Client: My target is an actinomycete protein containing a cell envelope-related transcriptional attenuator domain, and my binder is a 90-residue helical miniprotein.

Target sequence: MVLALVAVGGVGYLWYAGKLPGTSSDAKTGTATATGAQKRDVVVVHLHNTKGGGTSTALLVNNTTTKQGATVLLPNSLALTGEDGTATTLAKSVDDDGSSDTRDEIDTVLGTDIEGTWRLDTPYLNNLVELVGNIDIDTDTDVPDPDSKKKGTAPLVQKGDDQTLSGKMAVAYATYRASGESQNAQVERFGQVMQAVLRKLSSDAQAATTTVQTLAQILDPSLSDKDLGTFLAKLADHAKGGDYKTALLPVQADGTLSTTDSVVKDLLGGTVKSPRPATPSGSASRTPPATRTPPRRPASSWSTAATPSSRPAPAPPRPCPGSPTRTPPTRRTRSRSPRPWACPPAR

Starting binder: MSEENKKILEAINKYIDERFGDSENGKILKEIVYLVASGDDEGLRELLRELKKDPGYLEMEHEITFNMIAQYSKELAKELDDIYREVLSE

In silico complex, binder last:
Amino acid sequence: MVLALVAVGGVGYLWYAGKLPGTSSDAKTGTATATGAQKRDVVVVHLHNTKGGGTSTALLVNNTTTKQGATVLLPNSLALTGEDGTATTLAKSVDDDGSSDTRDEIDTVLGTDIEGTWRLDTPYLNNLVELVGNIDIDTDTDVPDPDSKKKGTAPLVQKGDDQTLSGKMAVAYATYRASGESQNAQVERFGQVMQAVLRKLSSDAQAATTTVQTLAQILDPSLSDKDLGTFLAKLADHAKGGDYKTALLPVQADGTLSTTDSVVKDLLGGTVKSPRPATPSGSASRTPPATRTPPRRPASSWSTAATPSSRPAPAPPRPCPGSPTRTPPTRRTRSRSPRPWACPPAR
Amino acid sequence: MSEENKKILEAINKYIDERFGDSENGKILKEIVYLVASGDDEGLRELLRELKKDPGYLEMEHEITFNMIAQYSKELAKELDDIYREVLSE
């Protein structure tokens, strides 16, 4: 729990500030004081569900100063600033932008410096779980077999403590969102699966690298298999040692974060710069209604390190261009006739 | 539409005006919320099918509207989510 980390960090701060005389015993514990600049290695992972249902995103954090690991789960509704200064969301960015652009957009909003992207498709999560020898987690819900269409079929995953999940079961659980559930519940299940994988993964860098290589998934250009394996081994070590936290980024209904958000500060070492989701009318941008996101350039080429663009121009990327307004279909309000809402409307 | 749903619609429309202004995105969000609150399931399906031409945008609009509606009514949020899933599975 992120709040528990904040409370513990508060005590460490008092010792650092000299509030507790004679407290320079941190050399014996090996625990670093938490108030100066800390060094964090951050990788963004995207779990792409190849059977539909979208992508789940998390930041994997290795705090090399405090020797702690964290997973920060990013809800898909998180508001981001696109490269052209327009408001978008994480879900849209993952779908439309390249991995480098999505890293830059996250970094702009959260004040992070993400080292690389780990794209993880659900078949490869399946294989990873089997390579580590299945995982054990406390499940919060039954999960139906996604391959079964029959009502009353026994669930693929049963609710309960200390459940052992195979690769198929782990994928089903990590991607599960019951009807009417918030996406937050599903992404927390992804976080549980990831942490359970880390508890089973080798903390030896060479062994973890071999595991990554055995998956044979083509990695994003930002990460070599050695760099990913080394990074995951360090997180595995933290998870086995009980020095690992998983937290959900507390995104508000409009996709913004509070400027006082402690998850960003304490786990990521960042600063919240949420874009305003409301955009003044579309006169803020002369961009043609092109469908494509900006090209994949080095992240810093549009958002200078000094100041990222903070104001979105038009509404999130292109509702129907050219016939830009989605007007309610006046002829269809009383019928079920198909009416293309936007492009190209009868106006 | 029920008096309860009219109040929910009014509250959410005010929120959309405050956060999204008179943007094209805000208009689409309002239309989705209106169709849910009024029980116009077929109108909602037709709108979501049109949005599905841009799947990332469809997901964005769904997550925003689901989160807004769920603050007021789990029942309406579930109705939206059920229709959304139906359209995705087509």

Where does the binder sit?

Consultant: Binder helix 4 lies across target T89 to D95 and the loops around N76, R177 and A253. Helix 5 meets the target's R177–G180 stretch, while helix 1 reaches target D254 and A278. All structures and shifts in binding here come from computation, with no measurement to confirm them.

Client: The starting design is the parent for the first trial. How would you classify the effect of E4R/G56A on affinity?

Consultant: Detrimental, by prediction. Binder position 4 has no steady target contact either way. In helix 4, G56 makes a backbone hydrogen bond to target D95, whereas alanine rests against target K92 and D95. The pose shifts, and binder Y57 and E59 lose their packing on target K92 and A91. Even a methyl group may crowd this spot, though the two edits aren't separated.

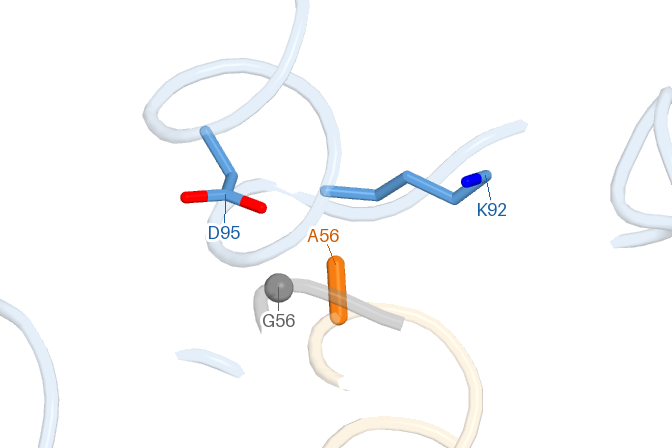
G56A beside target K92 and D95, with the old side chain gray, the new one orange and target residues blue. Dashes in these pictures mark polar contacts in a single prediction; some don't hold up in repeat predictions, and the text doesn't count them.

Client: If I try E18A/Q71E, what do you anticipate?

Consultant: A predicted decline. Binder E18, in helix 1, has a backbone hydrogen bond to target R276, while A18 makes no lasting contact. Binder position 71 only grazes target A253 with either side chain. The binder adopts a different pose, and since alanine has the same backbone groups, these contacts don't explain why.

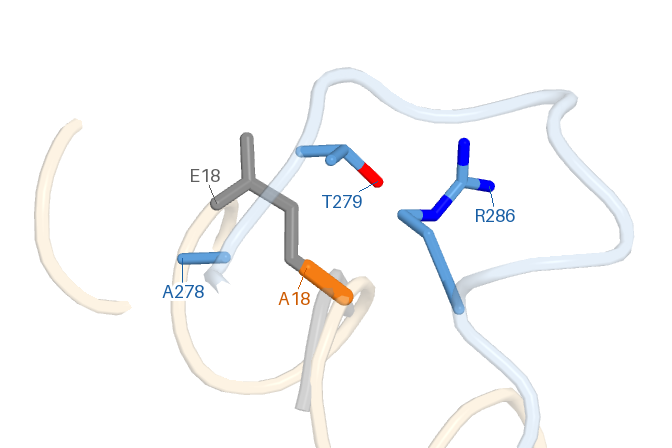
E18A with target A278, T279 and R286, the old binder overlaid on the new pose.

Client: What would you expect from H62Y/M68L?

Consultant: Expect much weaker binding, with no reliable pose. In the parent, these helix 4 residues only brush the target, H62 at R177 and M68 at A253. Such light contacts don't account for so large a drop.

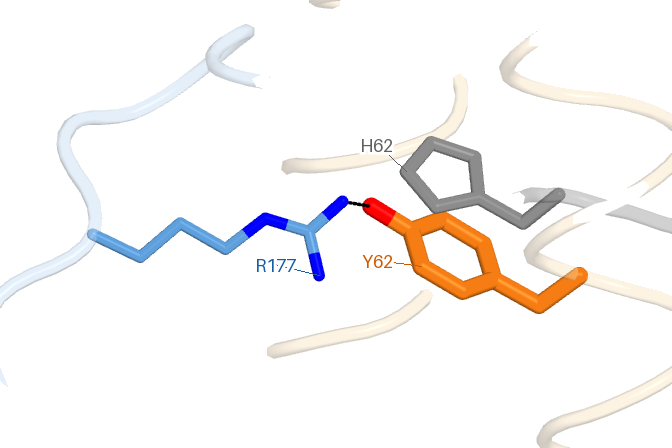
H62Y near target R177.

Client: Is Y15R/H62Y/A70Y enhancing, neutral or detrimental?

Consultant: Enhancing, as modelled, so this becomes the parent. Binder Y62 lies against target R177 and hydrogen-bonds to it, which suits an aromatic ring bearing a hydroxyl. Y70 reaches target S182, where alanine had no steady contact. R15 largely gives up the tyrosine's hold on target A253 and D254.

As the pose shifts, binder M60 and I64 gain packing on target T88 and T89, and binder N67 hydrogen-bonds to target S77. Binder R19 loses its salt bridge to target D254, and F20 and S23 leave target P277 and T279. A better seated helix 4 may outweigh those losses, but no single edit can take the credit. H62Y evidently can fit, depending on its company.

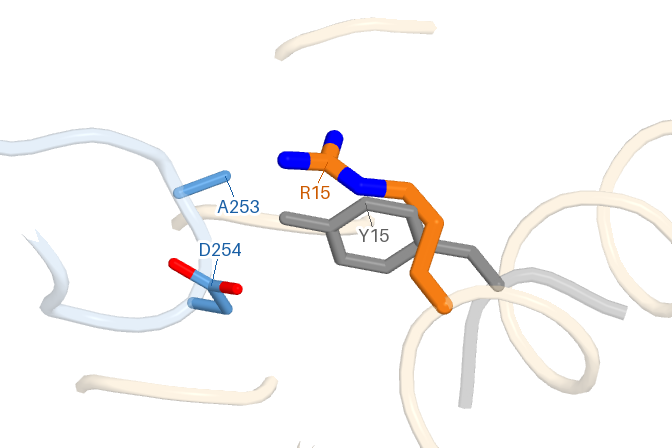
Y15R beside target A253 and D254.

Client: Suppose I add N67M/K78T to that parent?

Consultant: A steep predicted decline, leaving no dependable pose. Binder N67 hydrogen-bonds to target S77, and K78, in helix 5, to target S179. Methionine lacks the amide and threonine lacks lysine's reach, so both bonds are probably forfeited.

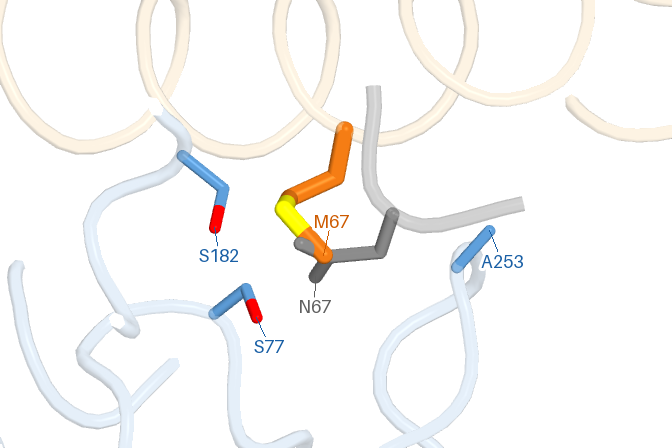
N67M with target S77, S182 and A253.

Client: What should I expect with D81L/D82G?

Consultant: Expect far weaker binding, and the pose becomes uncertain. In helix 5, binder D81 hydrogen-bonds to the backbone of target G180, and D82 to target S179. Neither leucine nor glycine has a side chain that can accept those bonds, which suggests this loop needs polar partners.

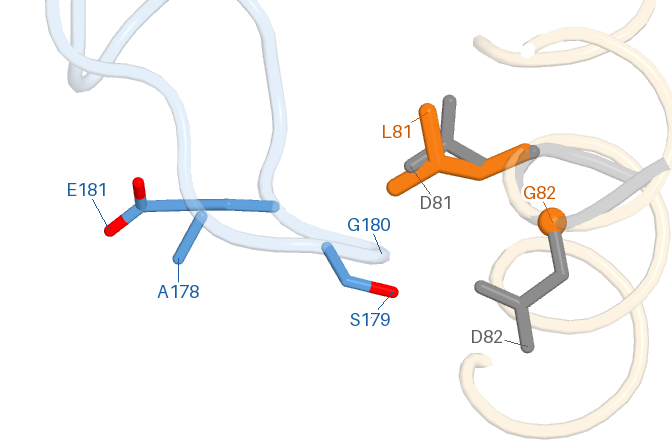
D81L/D82G with target A178, S179, G180 and E181, the variant overlaid on the earlier design's pose.

Client: How would you classify N25H/K52R/R85L?

Consultant: Strongly detrimental in the prediction, with no trustworthy placement. Binder N25 just skims target A87, and K52 has no steady partner. The likeliest loss is binder R85, which hydrogen-bonds to the backbone of target R177 and A178 despite the nearby positive charge. Leucine's side chain can't do that, though it is only one of three edits.

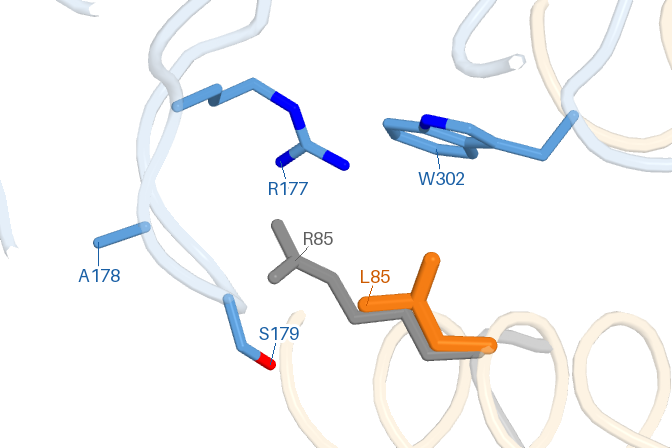
R85L with target R177, A178, S179 and W302.

Client: And if I try E24Q/P55A/G56A/R85F?

Consultant: A decline is predicted. Binder position 24 stays off the target, A55 loses proline's faint contact with target D95, and A56 again trades a backbone hydrogen bond to D95 for packing. F85 hardly reaches target R177 and loses arginine's bonds.

In the shifted pose, binder F66 and N67 gain contacts with target Q183, but F66 leaves target E181 and S182, and binder Y62 stops packing on target R177. Binder E59 also nears the like charge of target D95. This fits a preference for glycine at 56 and arginine at 85 without proving either.

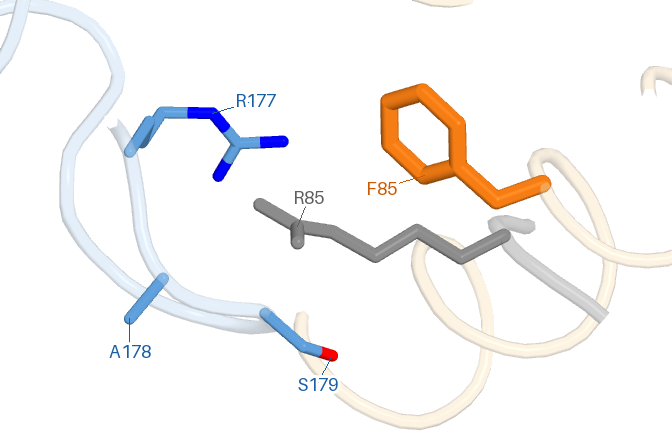
R85F beside target R177, A178 and S179.

Client: What would you expect of Y57M/E59L/E63K/F66I?

Consultant: Much weaker binding is expected, and no clear pose emerges. All four are helix 4 contacts: Y57 with target K92, E59 with target A91, E63 with target R177, and F66 with target G180 to S182. E63K replaces a salt bridge with likely repulsion, but losing two aromatic rings may matter as much.

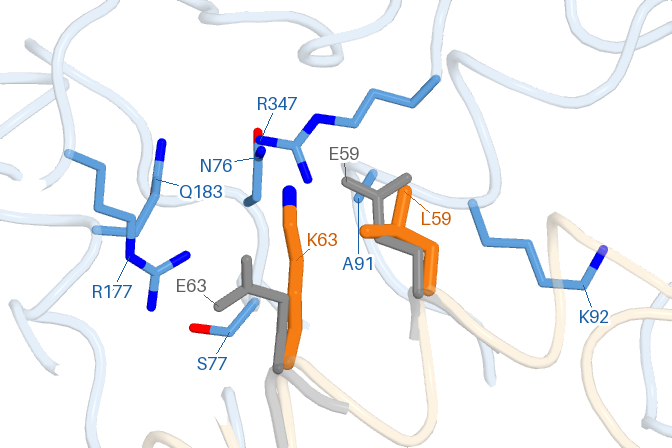
E63K and E59L with target N76, S77, A91, K92, R177, Q183 and R347, the variant overlaid on the earlier design's pose.

Client: Which class does K53L/D54G/N67S fall into?

Consultant: Severely detrimental, as computed, with the pose unresolved. In the parent, binder K53 has no steady contact and D54 only brushes target K92. Serine at 67 is polar but may be too short to reach target S77 as asparagine does. Glycine could also loosen the loop leading into helix 4.

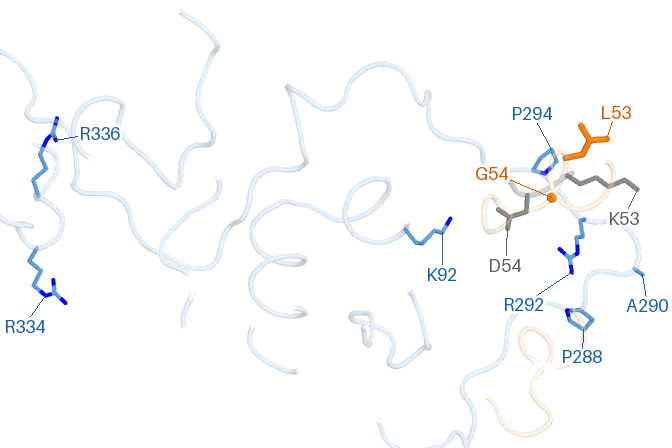
D54G and K53L with target K92, P288, A290, R292, P294, R334 and R336.

Client: What do you anticipate if I try R19K/F66D?

Consultant: A large predicted decline, again without a credible pose. Binder R19 lies against target D254 and T256, and lysine at least keeps its charge. F66D removes the ring covering target G180 to S182 and would put an acid near target E181. Both replacements of F66 come with big losses, so the ring probably matters, though neither is made alone.

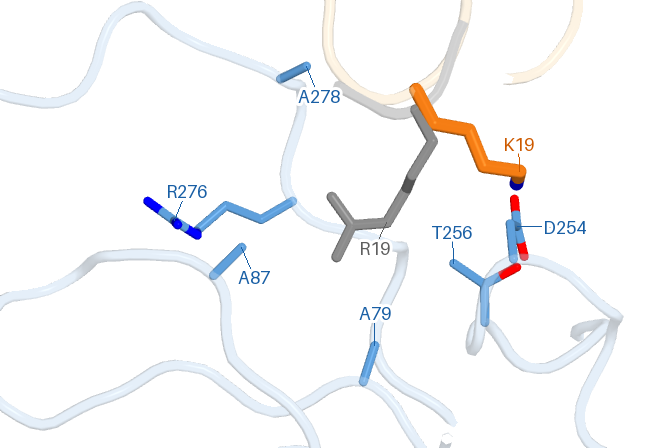
R19K with target A79, A87, D254, T256, R276 and A278, the variant overlaid on the earlier design's pose.

Client: What would you expect from N25P/Q71E?

Consultant: Expect stronger binding, probably, and this becomes the parent. Binder P25, in helix 2, loses asparagine's slight contact with target A87, while E71 sits against target A253 just as glutamine did. The pose shifts, but these contacts don't explain the gain. Q71E also appeared in a weaker variant, so its effect may depend on context.

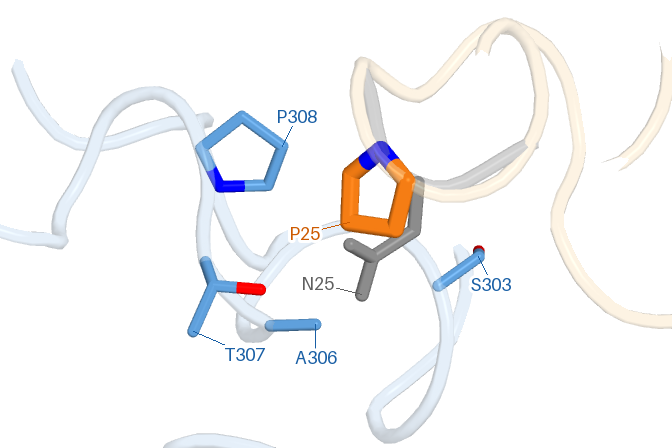
N25P with target S303, A306, T307 and P308, the old binder overlaid on the new pose.

Client: How would you classify N13S/E18A/L29M/M68L?

Consultant: Enhancing, by prediction, so these edits are carried forward too. Binder positions 13 and 29 stay off the target, and A18 drops a marginal contact with target A278. L68 keeps methionine's packing on target A253 but not on D254. With the pose shifted, binder R19 gains packing on target A79 and a hydrogen bond to the backbone of target T88, so the benefit may be indirect. E18A and M68L both featured in earlier losses, a warning against judging an edit by its group.

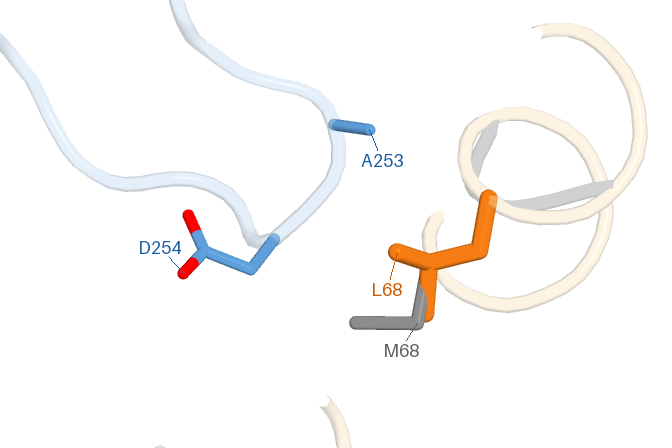
M68L beside target A253 and D254, the old binder overlaid on the new pose.

Client: If I try E61T/S89A, what do you anticipate?

Consultant: Essentially no predicted change, so the parent stays. Neither binder position contacts the target steadily, before or after. The pose shifts, and binder R19 loses its packing on target A79 and its bond to the backbone of target D254, while binder Y62 loses its bond to target R177. Those contacts may be individually dispensable.

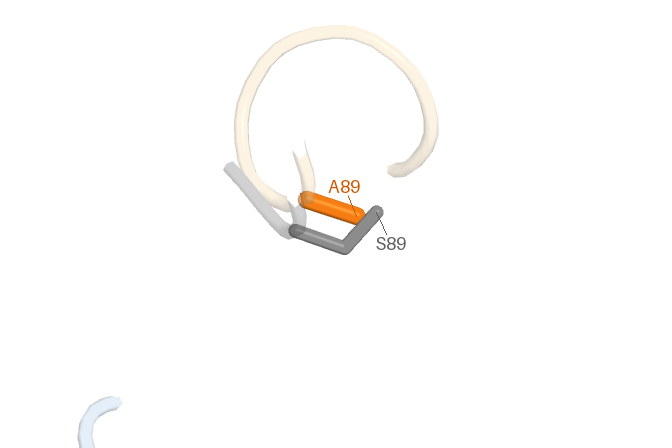
S89A, with no target residue near enough to be drawn.

Client: Which design is best overall?

Consultant: The one carrying N13S/Y15R/E18A/N25P/L29M/H62Y/M68L/A70Y/Q71E. It is predicted to bind far better than the start, with a confidently modelled interface.

Final binder: MSEENKKILEAISKRIDARFGDSEPGKIMKEIVYLVASGDDEGLRELLRELKKDPGYLEMEYEITFNLIYEYSKELAKELDDIYREVLSE

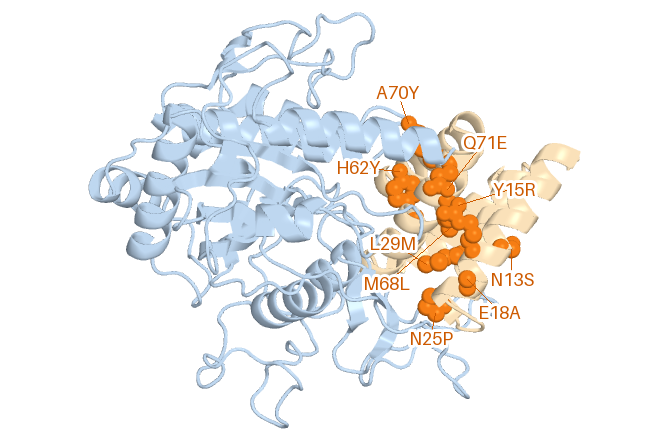
The whole final complex, with the target pale blue, the binder pale orange and side chains that differ from the start as orange spheres.

Client: So what does this target want from a binder?

Consultant: The predictions favor an interface built on helix 4, though grouped edits leave individual roles inferred. That means glycine at binder position 56 beside target D95, and Y57, M60 and I64 packing along target T88 to K92. Binder E59 and N67 provide hydrogen bonds to target N76 and S77. Target R177 suits an acid at 63 and tyrosine at 62, while aromatic F66 and Y70 cover the target's G180–S182 loop.

From helix 5, the predictions favor K78, D81, D82 and R85 as polar partners for target R177 to G180. From helix 1, they favor R19 reaching the backbone of target T88 and D254. They argue against added bulk at 56, a positive charge at 63, losing the ring at 66, and replacing the hydrogen-bonding side chains at 67 or in helix 5 with shorter or greasier ones.